The target is L-dopachrome isomerase from Bdelloidea: MPYLTVQTNVADSQITNDFLKQLSAKVAQSLGKPETYVAVHVVAGQKLFFSGTNDPAAVMELTSIGLPTNKTASISKEIMSLFEEKLNIQTSRIYIKFTNIAGNMMGWDKGTF

The starting binder is an antibody Fv: VH: EVQLVQSGAEVKKPGESLKISCKGSGYSFKGVRIGWVRQMPGKGLEWMGDILPSDGKIYYSEKFKVQVTISADKSISTAYLQWSSLKASDTAMYYCARLNILETYAYDYWGQGTLVTVSS VL: DIVMTQTPLSLSVTPGQPASISCRSSQSVRYESFFDRFHWYLQKPGQSPQLLIYEASERFEGVPDRFSGSGSGTDFTLKISRVEAEDVGVYYCMQNVNNTATFGQGTKVEIK

A model of the two together, with the target as the first chain:
């Protein structure tokens, strides 16, 4: 099920509950999956260089069971646009690593999927 | 391997109650939905509803909402379809199927069917 | 209620020839802009239904590549490039975009 991790050098104070709600909904929407199983985890205030500078940037990993691999460009666009709009991070300074996994490799509720 | 095994054929009279079962194995039973599909003799497929065993949330077809009860017992990986008072028009084949909300969003594995015959 | 209308309802095909089945929904079955909650099933004589194509165009595991699905939104097509004897049965489309599902009325495919 969708699990997005984000590490960014923008300040922790910029990551509000409202932003997290929007990010969770965006992940669900972009993957075509129910939000019930979505987890988003943002770590701000990190030491992060991109292209040799510490201008605003983010590195992300999106792991999901049944990741729609033919739609990763669309998913990339949707997630990056939210960070550009809300946090002023240029989308050229964002990497997203996509990881598709089998259900038995995702632990949940004392078992796997 | 994913398997859905249904309870055996039933011969009933109008007015009797009935509960048929569908046992899932080879996957995380509680993490995906189990649905029920009716097929009347010589007719097409009719979706009746489905349940997510982990939270008990049920979606019913409006046609069947007051006619049947769908339930599940996740501790034994089993879903149920239940009538309080059968009618002759309930004579049909009933399939359970797994709605894979993780990957396909389709009914990807089906039980063998339970034939229910209601006649006086 | 989203009504699913299949055409044709019956199809008689010479072995080795192509077949095409259309399904039209009364409303869009598009989910969250990029996805179609639309699927094709086959019920062979005396058997349970089996999934062929999910999300409009994705072949389920074990389904031969002679089966293909296309379309989006409201208009969908299942194609069989060369019909074989084992392809006989009733084909159903199904949508489940709003947490409830409806099947088409079915298309019976026979060998002549």
């Amino acid at each position: 099920m969708p699990y997005l991790t984000v590490q960014t050098n923008v300040a922790d104070s910029q990551i509000t509950n409202d932003f997290l709600k929007q990010l969770s909904a965006k992940v669900a929407q972009s993957l075509g999956k129910p939000e019930t199983y979505v987890a988003v985890h943002v770590v701000a205030g990190q030491k992060l260089f991109f292209s040799g500078t510490n201008d605003p940037a983010a590195v992300m990993e999106l792991t999901s069971i049944g990741l729609p691999t033919n739609k990763t460009a669309s998913i990339s666009k949707e997630i990056m646009s939210l960070f550009e709009e809300k946090l002023n991070i240029q989308t050229s300074r964002i990497y997203i690593k996509f990881t598709n996994i089998a259900g038995n490799m995702m632990g949940w509720d004392k078992g796997t999927f | 391997e994913v398997q859905l095994v249904q309870s055996g054929a039933e011969v009933k009279k109008p007015g009797e109650s009935l509960k048929i079962s569908c046992k899932g194995s080879g996957y995380s039973f509680k993490g995906v939905r189990i649905g029920w599909v009716r097929q009347m003799p010589g007719k097409g497929l009719e979706w009746m509803g489905d349940i997510l065993p982990s939270d008990g949330k049920i979606y019913y077809s409006e046609k069947f909402k007051v006619q049947v009860t769908i339930s599940a017992d996740k501790s034994i990986s089993t879903a149920y379809l239940q009538w309080s008072s059968l009618k002759a028009s309930d004579t049909a084949m009933y399939y359970c199927a797994r709605l894979n909300i993780l990957e396909t969003y389709a009914y990807d594995y089906w039980g063998q069917g339970t034939l229910v015959t209601v006649s006086s | 209620d989203i009504v699913m209308t299949q055409t044709p309802l019956s199809l008689s095909v010479t072995p080795g020839q192509p077949a095409s089945i259309s399904c039209r929904s009364s409303q869009s079955v598009r989910y969250e802009s990029f996805f179609d909650r639309f699927h094709w099933y086959l019920q062979k004589p005396g058997q349970s239904p089996q999934l062929l194509i999910y999300e409009a165009s994705e072949r389920f595991e074990g389904v031969p590549d002679r089966f293909s699905g296309s379309g989006s939104g409201t208009d969908f097509t299942l194609k069989i490039s060369r019909v074989e004897a084992e392809d006989v049965g009733v084909y159903y489309c199904m949508q489940n975009v709003n947490n409830t599902a409806t099947f088409g009325q079915g298309t019976k495919v026979e060998i002549k």

Binder residues are marked HC (heavy chain) or LC (light chain), and unmarked residues belong to the target. Numbering is sequential along each chain and follows no antibody scheme. All structures and effects on binding described here are computed by a prediction model, and none is measured in an experiment.

The site has two sides. CDR-L1 covers Q29 to G32, where a helix runs into a loop, and reaches P68, K71, S74 and E78. The HC loops meet K33, P34 and Y37, along with M1, I65, G66 and the C-terminal loop from W108 to F113.

## Mutant 1: LC F34H

LC F34, in CDR-L1, rests on the helix residues S74 and E78, and its backbone hydrogen-bonds to K71. Histidine is about level by the score, so the starting design stays. It keeps the backbone bond and trades the packing for a hydrogen bond to E78, probably an even exchange.

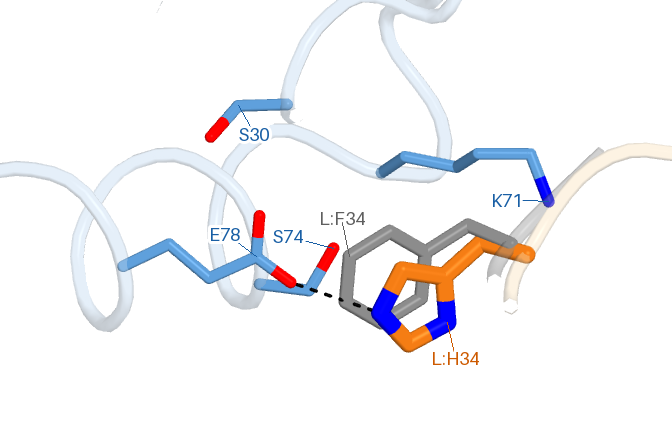
LC F34H, with the old side chain in gray, the new one in orange, and target residues S30, K71, S74 and E78 in blue. The close-ups each come from a single predicted structure, whose polar contacts are dashed; a bond that most other predictions lack is treated as absent in the text.

## Mutant 2: LC F35V

The neighboring ring, LC F35, lies against S30, L31, G32, P68 and K71. With valine the design is predicted to bind worse, and the edit is dropped. The model cannot place this mutant reliably, but valine may be too short to span the two target segments.

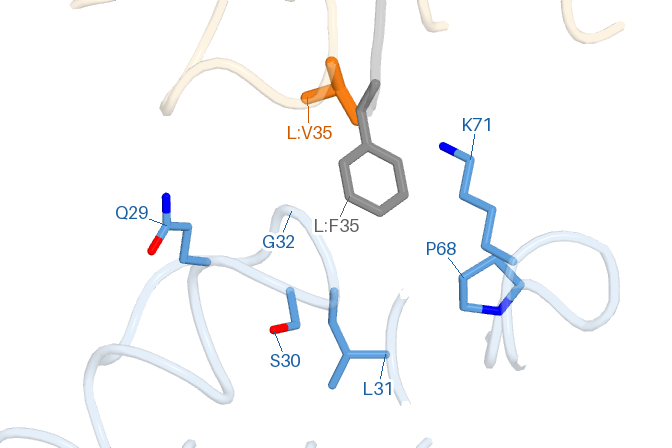
LC F35V beside target residues Q29 to G32, P68 and K71.

## Mutant 3: HC S28D

HC S28, in CDR-H1, hydrogen-bonds to the T112 backbone and touches F113. Aspartate is inferior by the score, and serine stays. There is no dependable structure to inspect. A carboxylate may be a poor substitute for a small, neutral hydroxyl that can donate a hydrogen bond.

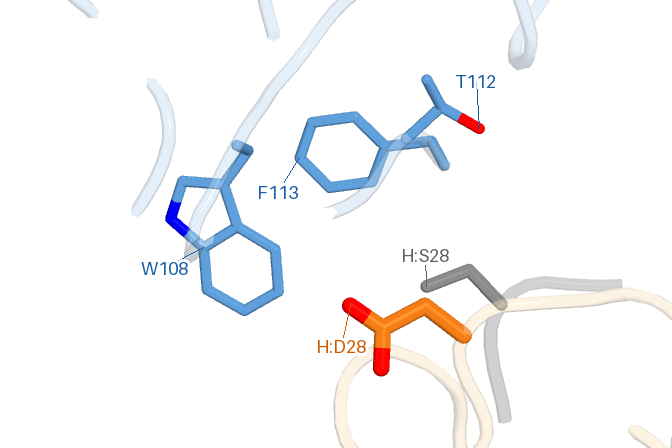
HC S28D with target residues W108, T112 and F113.

## Mutant 4: LC E32S

LC E32, in CDR-L1, leans on Q29. The serine mutant is predicted to bind better and becomes the best design so far. Serine keeps that contact and adds a hydrogen bond to the Q29 backbone. Nearby, LC Y31 now touches K33 and bonds to its backbone, while LC F34 exchanges its K71 bond for packing. The smaller residue likely lets the loop settle closer to the helix end.

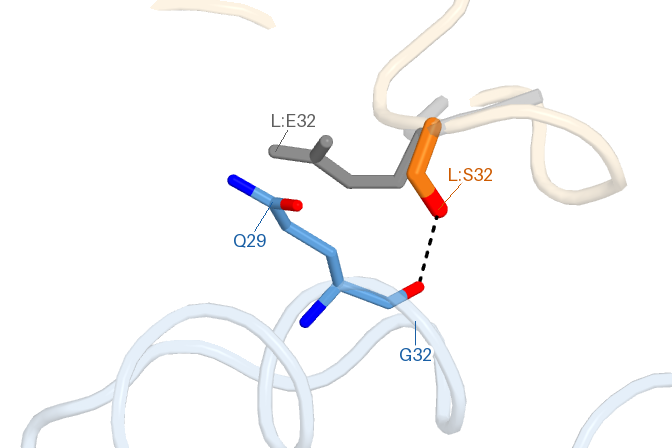
LC E32S with target residues Q29 and G32.

## Mutant 5: HC L52E

HC L52, in CDR-H2, only grazes Y37. Glutamate is superior by the score and is carried forward. It hydrogen-bonds to Y37, which gives up its bond to the HC G31 backbone. HC K30 loses its salt bridge and hydrogen bond with D109 but gains F113, and HC L102 gains I65. A carboxylate is plausibly a better partner for the tyrosine hydroxyl, though these other shifts may contribute.

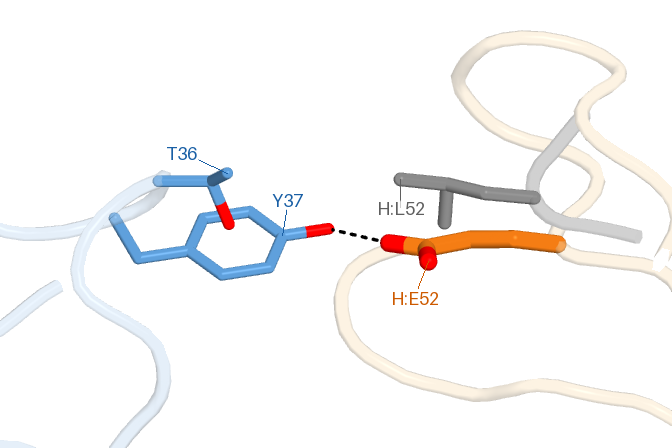
HC L52E with target residues T36 and Y37.

## Mutant 6: HC E103D

HC E103, in CDR-H3, sits against G66. Predicted binding is essentially unchanged with aspartate, so glutamate remains. The shorter acid still reaches G66, suggesting that the extra length matters little.

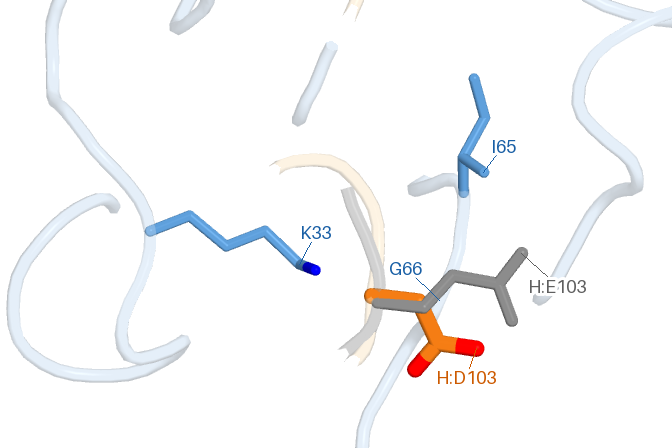
HC E103D near target residues K33, I65 and G66.

## Mutant 7: LC F35Q

In the best design so far, LC F35 contacts L31, G32, P68 and K71. The glutamine mutant is predicted to bind far worse and is set aside. Its placement on the target is uncertain. A flexible polar amide probably suits this largely nonpolar surface poorly.

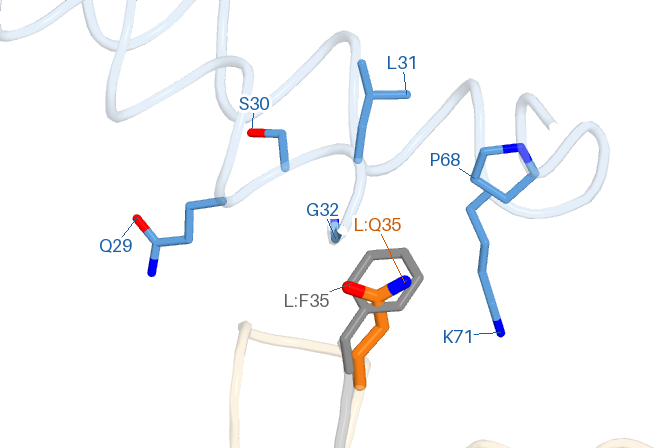
LC F35Q with target residues Q29 to G32, P68 and K71.

## Mutant 8: LC Y31F

LC Y31, in CDR-L1, covers G32 and hydrogen-bonds to the K33 backbone. By the score, phenylalanine roughly ties, and tyrosine is retained. The hydrogen bond goes, but the ring lies against G32 and K33, so the hydroxyl appears dispensable.

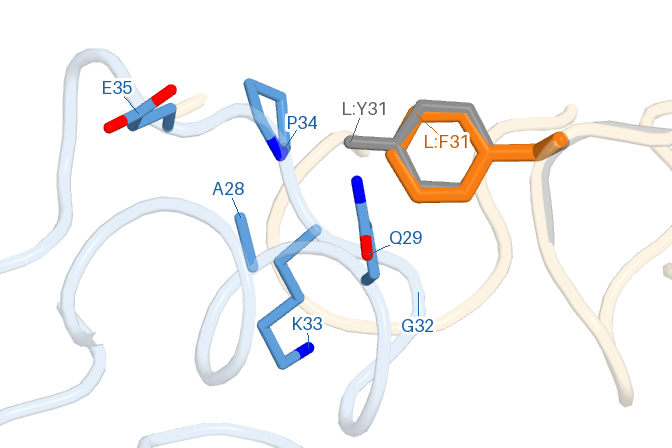
LC Y31F with target residues A28, Q29 and G32 to E35.

## Mutant 9: LC V97L

LC V97, in CDR-L3, has no lasting contact with the target. Leucine is superior by the score and joins the best design so far. It makes no lasting contact either, so the contacts do not explain the gain.

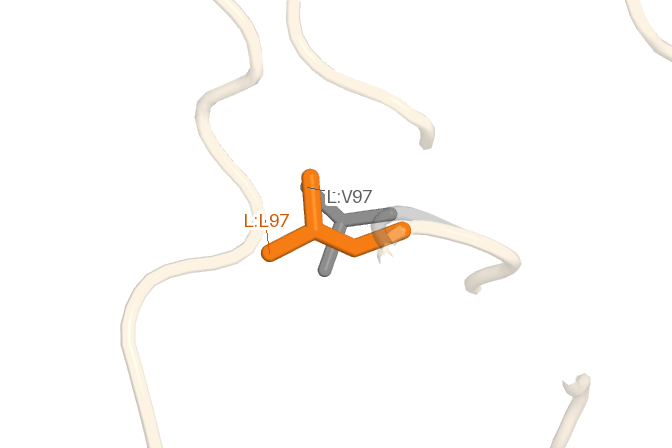
LC V97L, with no target residue close enough to be drawn.

## Mutant 10: LC F35I

LC F35 still bridges L31 and G32 to P68 and K71. With isoleucine the design is predicted to bind worse, and the ring stays. Isoleucine only brushes Q29 to G32 and K71, and it misses P68. The surroundings also shift: LC Y31 loses its packing against K33, and the K71 salt bridge passes from LC E58 to LC E55. Together with valine and glutamine, this suggests that the position needs a broad, flat ring as well as hydrophobicity.

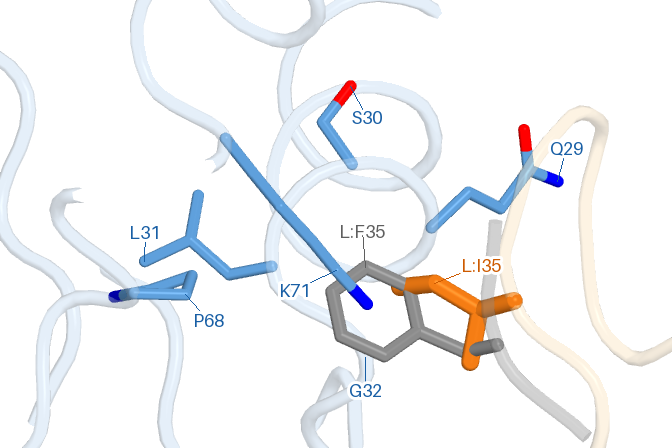
LC F35I among target residues Q29 to G32, P68 and K71.

## Mutant 11: HC L102I

HC L102, in CDR-H3, nestles among M1, I65 and F113, with its backbone bonded to K33. Isoleucine is inferior by the score and is not kept. It loses F113 while holding the other contacts. Branching closer to the backbone likely keeps it from filling this hydrophobic patch.

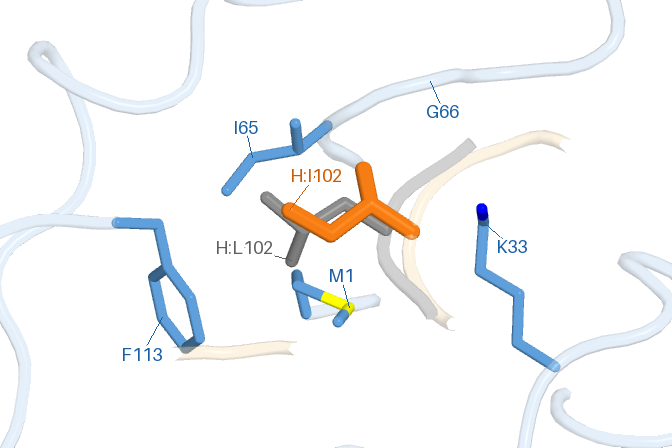
HC L102I with target residues M1, K33, I65, G66 and F113.

## Mutant 12: LC S32T

LC S32 touches Q29 and hydrogen-bonds to its backbone. Threonine is far inferior by the score, so serine stays. Both Q29 contacts survive, but LC Y31 lets go of K33, and LC F34 no longer rests on K71. The added methyl group may push the neighboring loop residues out of place.

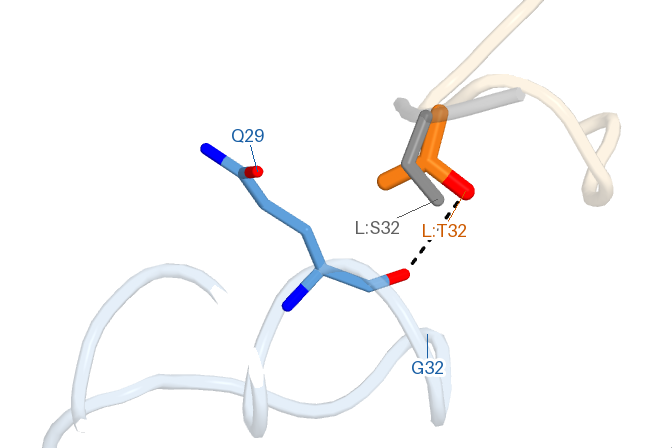
LC S32T beside target residues Q29 and G32.

## Mutant 13: LC S32N

The same serine, bonded to the Q29 backbone, now becomes asparagine. This mutant is predicted to bind far worse and is discarded. The hydrogen bond persists without the Q29 packing, and LC Y31 and LC F34 lose the same contacts as with threonine. Since serine also outranks glutamate, small size seems to matter more here than the bond alone.

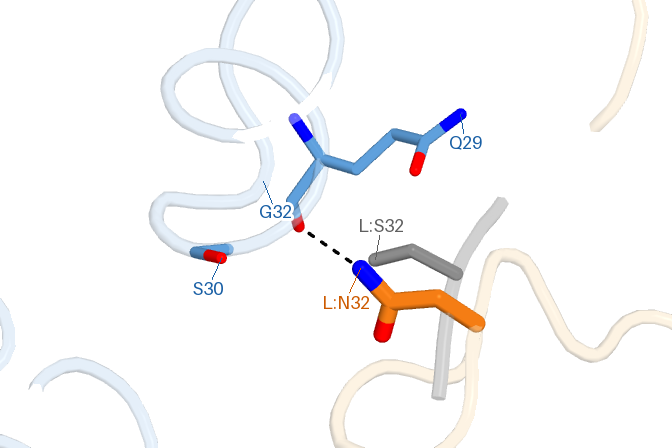
LC S32N with target residues Q29, S30 and G32.

## Mutant 14: HC G31E

HC G31, in CDR-H1, lies just within reach of Y37 and F113. By the score, glutamate is far inferior, and glycine remains. The new side chain meets W108 and F113, and HC Y105 gains contacts with K33. However, HC S28 loses both T112 and F113, and HC K30 loses G111. The added bulk probably pries CDR-H1 off the target's C-terminal loop.

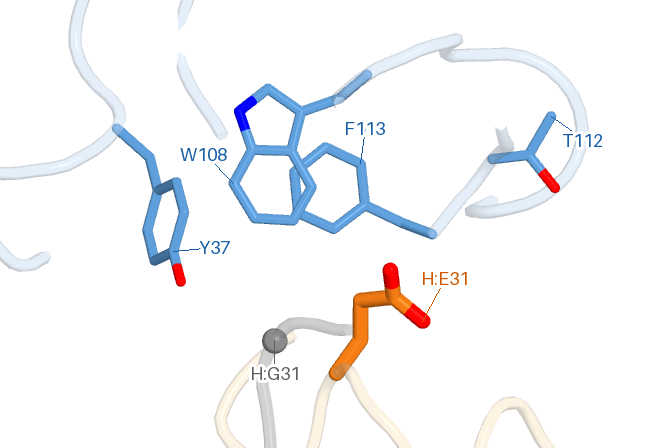
HC G31E with target residues Y37, W108, T112 and F113.

## Mutant 15: LC Y31S

LC Y31 lies over G32 and K33 and bonds to the K33 backbone. The serine mutant is predicted to bind far worse, so tyrosine stays. Serine has no persistent target contact, the Q29 backbone bond moves from LC S32 to LC S33, and HC I101 loses P34. Because phenylalanine is tolerated, the missing ring is the likely cause.

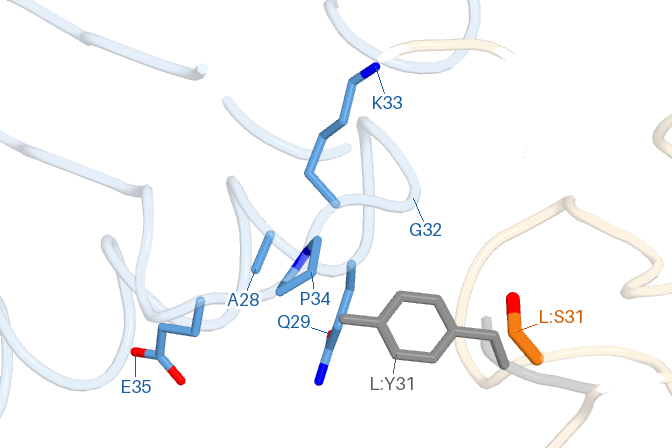
LC Y31S near target residues A28, Q29 and G32 to E35.

## Mutant 16: HC D55F

HC D55, in CDR-H2, does not consistently touch the target. With phenylalanine the design is predicted to bind better, and the edit is kept. The ring lies against Y37 and W108, which suggests that it covers aromatic surface the aspartate leaves unused.

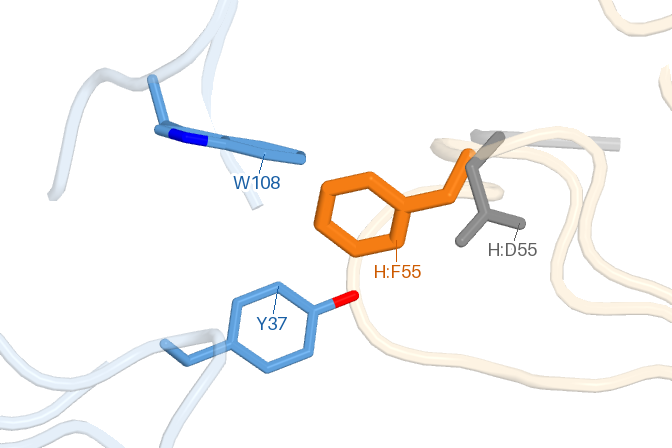
HC D55F with target residues Y37 and W108.

## The resulting design

The overall best is mutant 16, which carries HC L52E/D55F and LC E32S/V97L: VH: EVQLVQSGAEVKKPGESLKISCKGSGYSFKGVRIGWVRQMPGKGLEWMGDIEPSFGKIYYSEKFKVQVTISADKSISTAYLQWSSLKASDTAMYYCARLNILETYAYDYWGQGTLVTVSS VL: DIVMTQTPLSLSVTPGQPASISCRSSQSVRYSSFFDRFHWYLQKPGQSPQLLIYEASERFEGVPDRFSGSGSGTDFTLKISRVEAEDVGVYYCMQNLNNTATFGQGTKVEIK

It is far superior to the starting design by the score, and its interface is predicted with confidence.

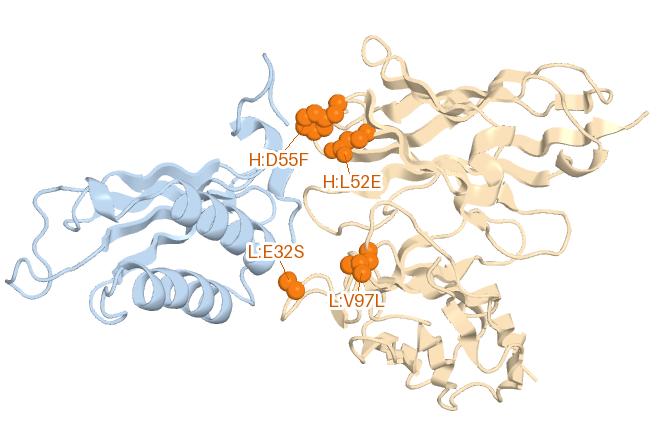
The whole final complex, with the target in pale blue, the binder in pale orange, and the side chains that differ from the start as orange spheres.

## What this target wants

Around Q29 to K33, the predictions favor two aromatic rings and a small polar residue in CDR-L1. LC F35 spans L31, G32, P68 and K71, tyrosine or phenylalanine at LC 31 covers G32 and K33, and LC S32 bonds to the Q29 backbone. LC R37 also bonds to the G32 backbone and LC E58 pairs with N70 and K71, although no edit tests either.

On the HC side, they favor leucine at HC 102 against M1, I65 and F113, glutamate at HC 52 to accept a hydrogen bond from Y37, and phenylalanine at HC 55 against Y37 and W108. The small residues HC S28 and HC G31 appear to keep CDR-H1 close to T112 and F113. Leucine is preferred at LC 97 for no evident reason, while LC 34 tolerates histidine and HC 103 tolerates aspartate.

The predictions argue against removing the ring at LC 31 or LC 35, enlarging LC S32, placing acids at HC 28 or HC 31, and using isoleucine at HC 102. An edit that keeps or adds contacts of its own can still be predicted to bind worse when its neighbors lose theirs.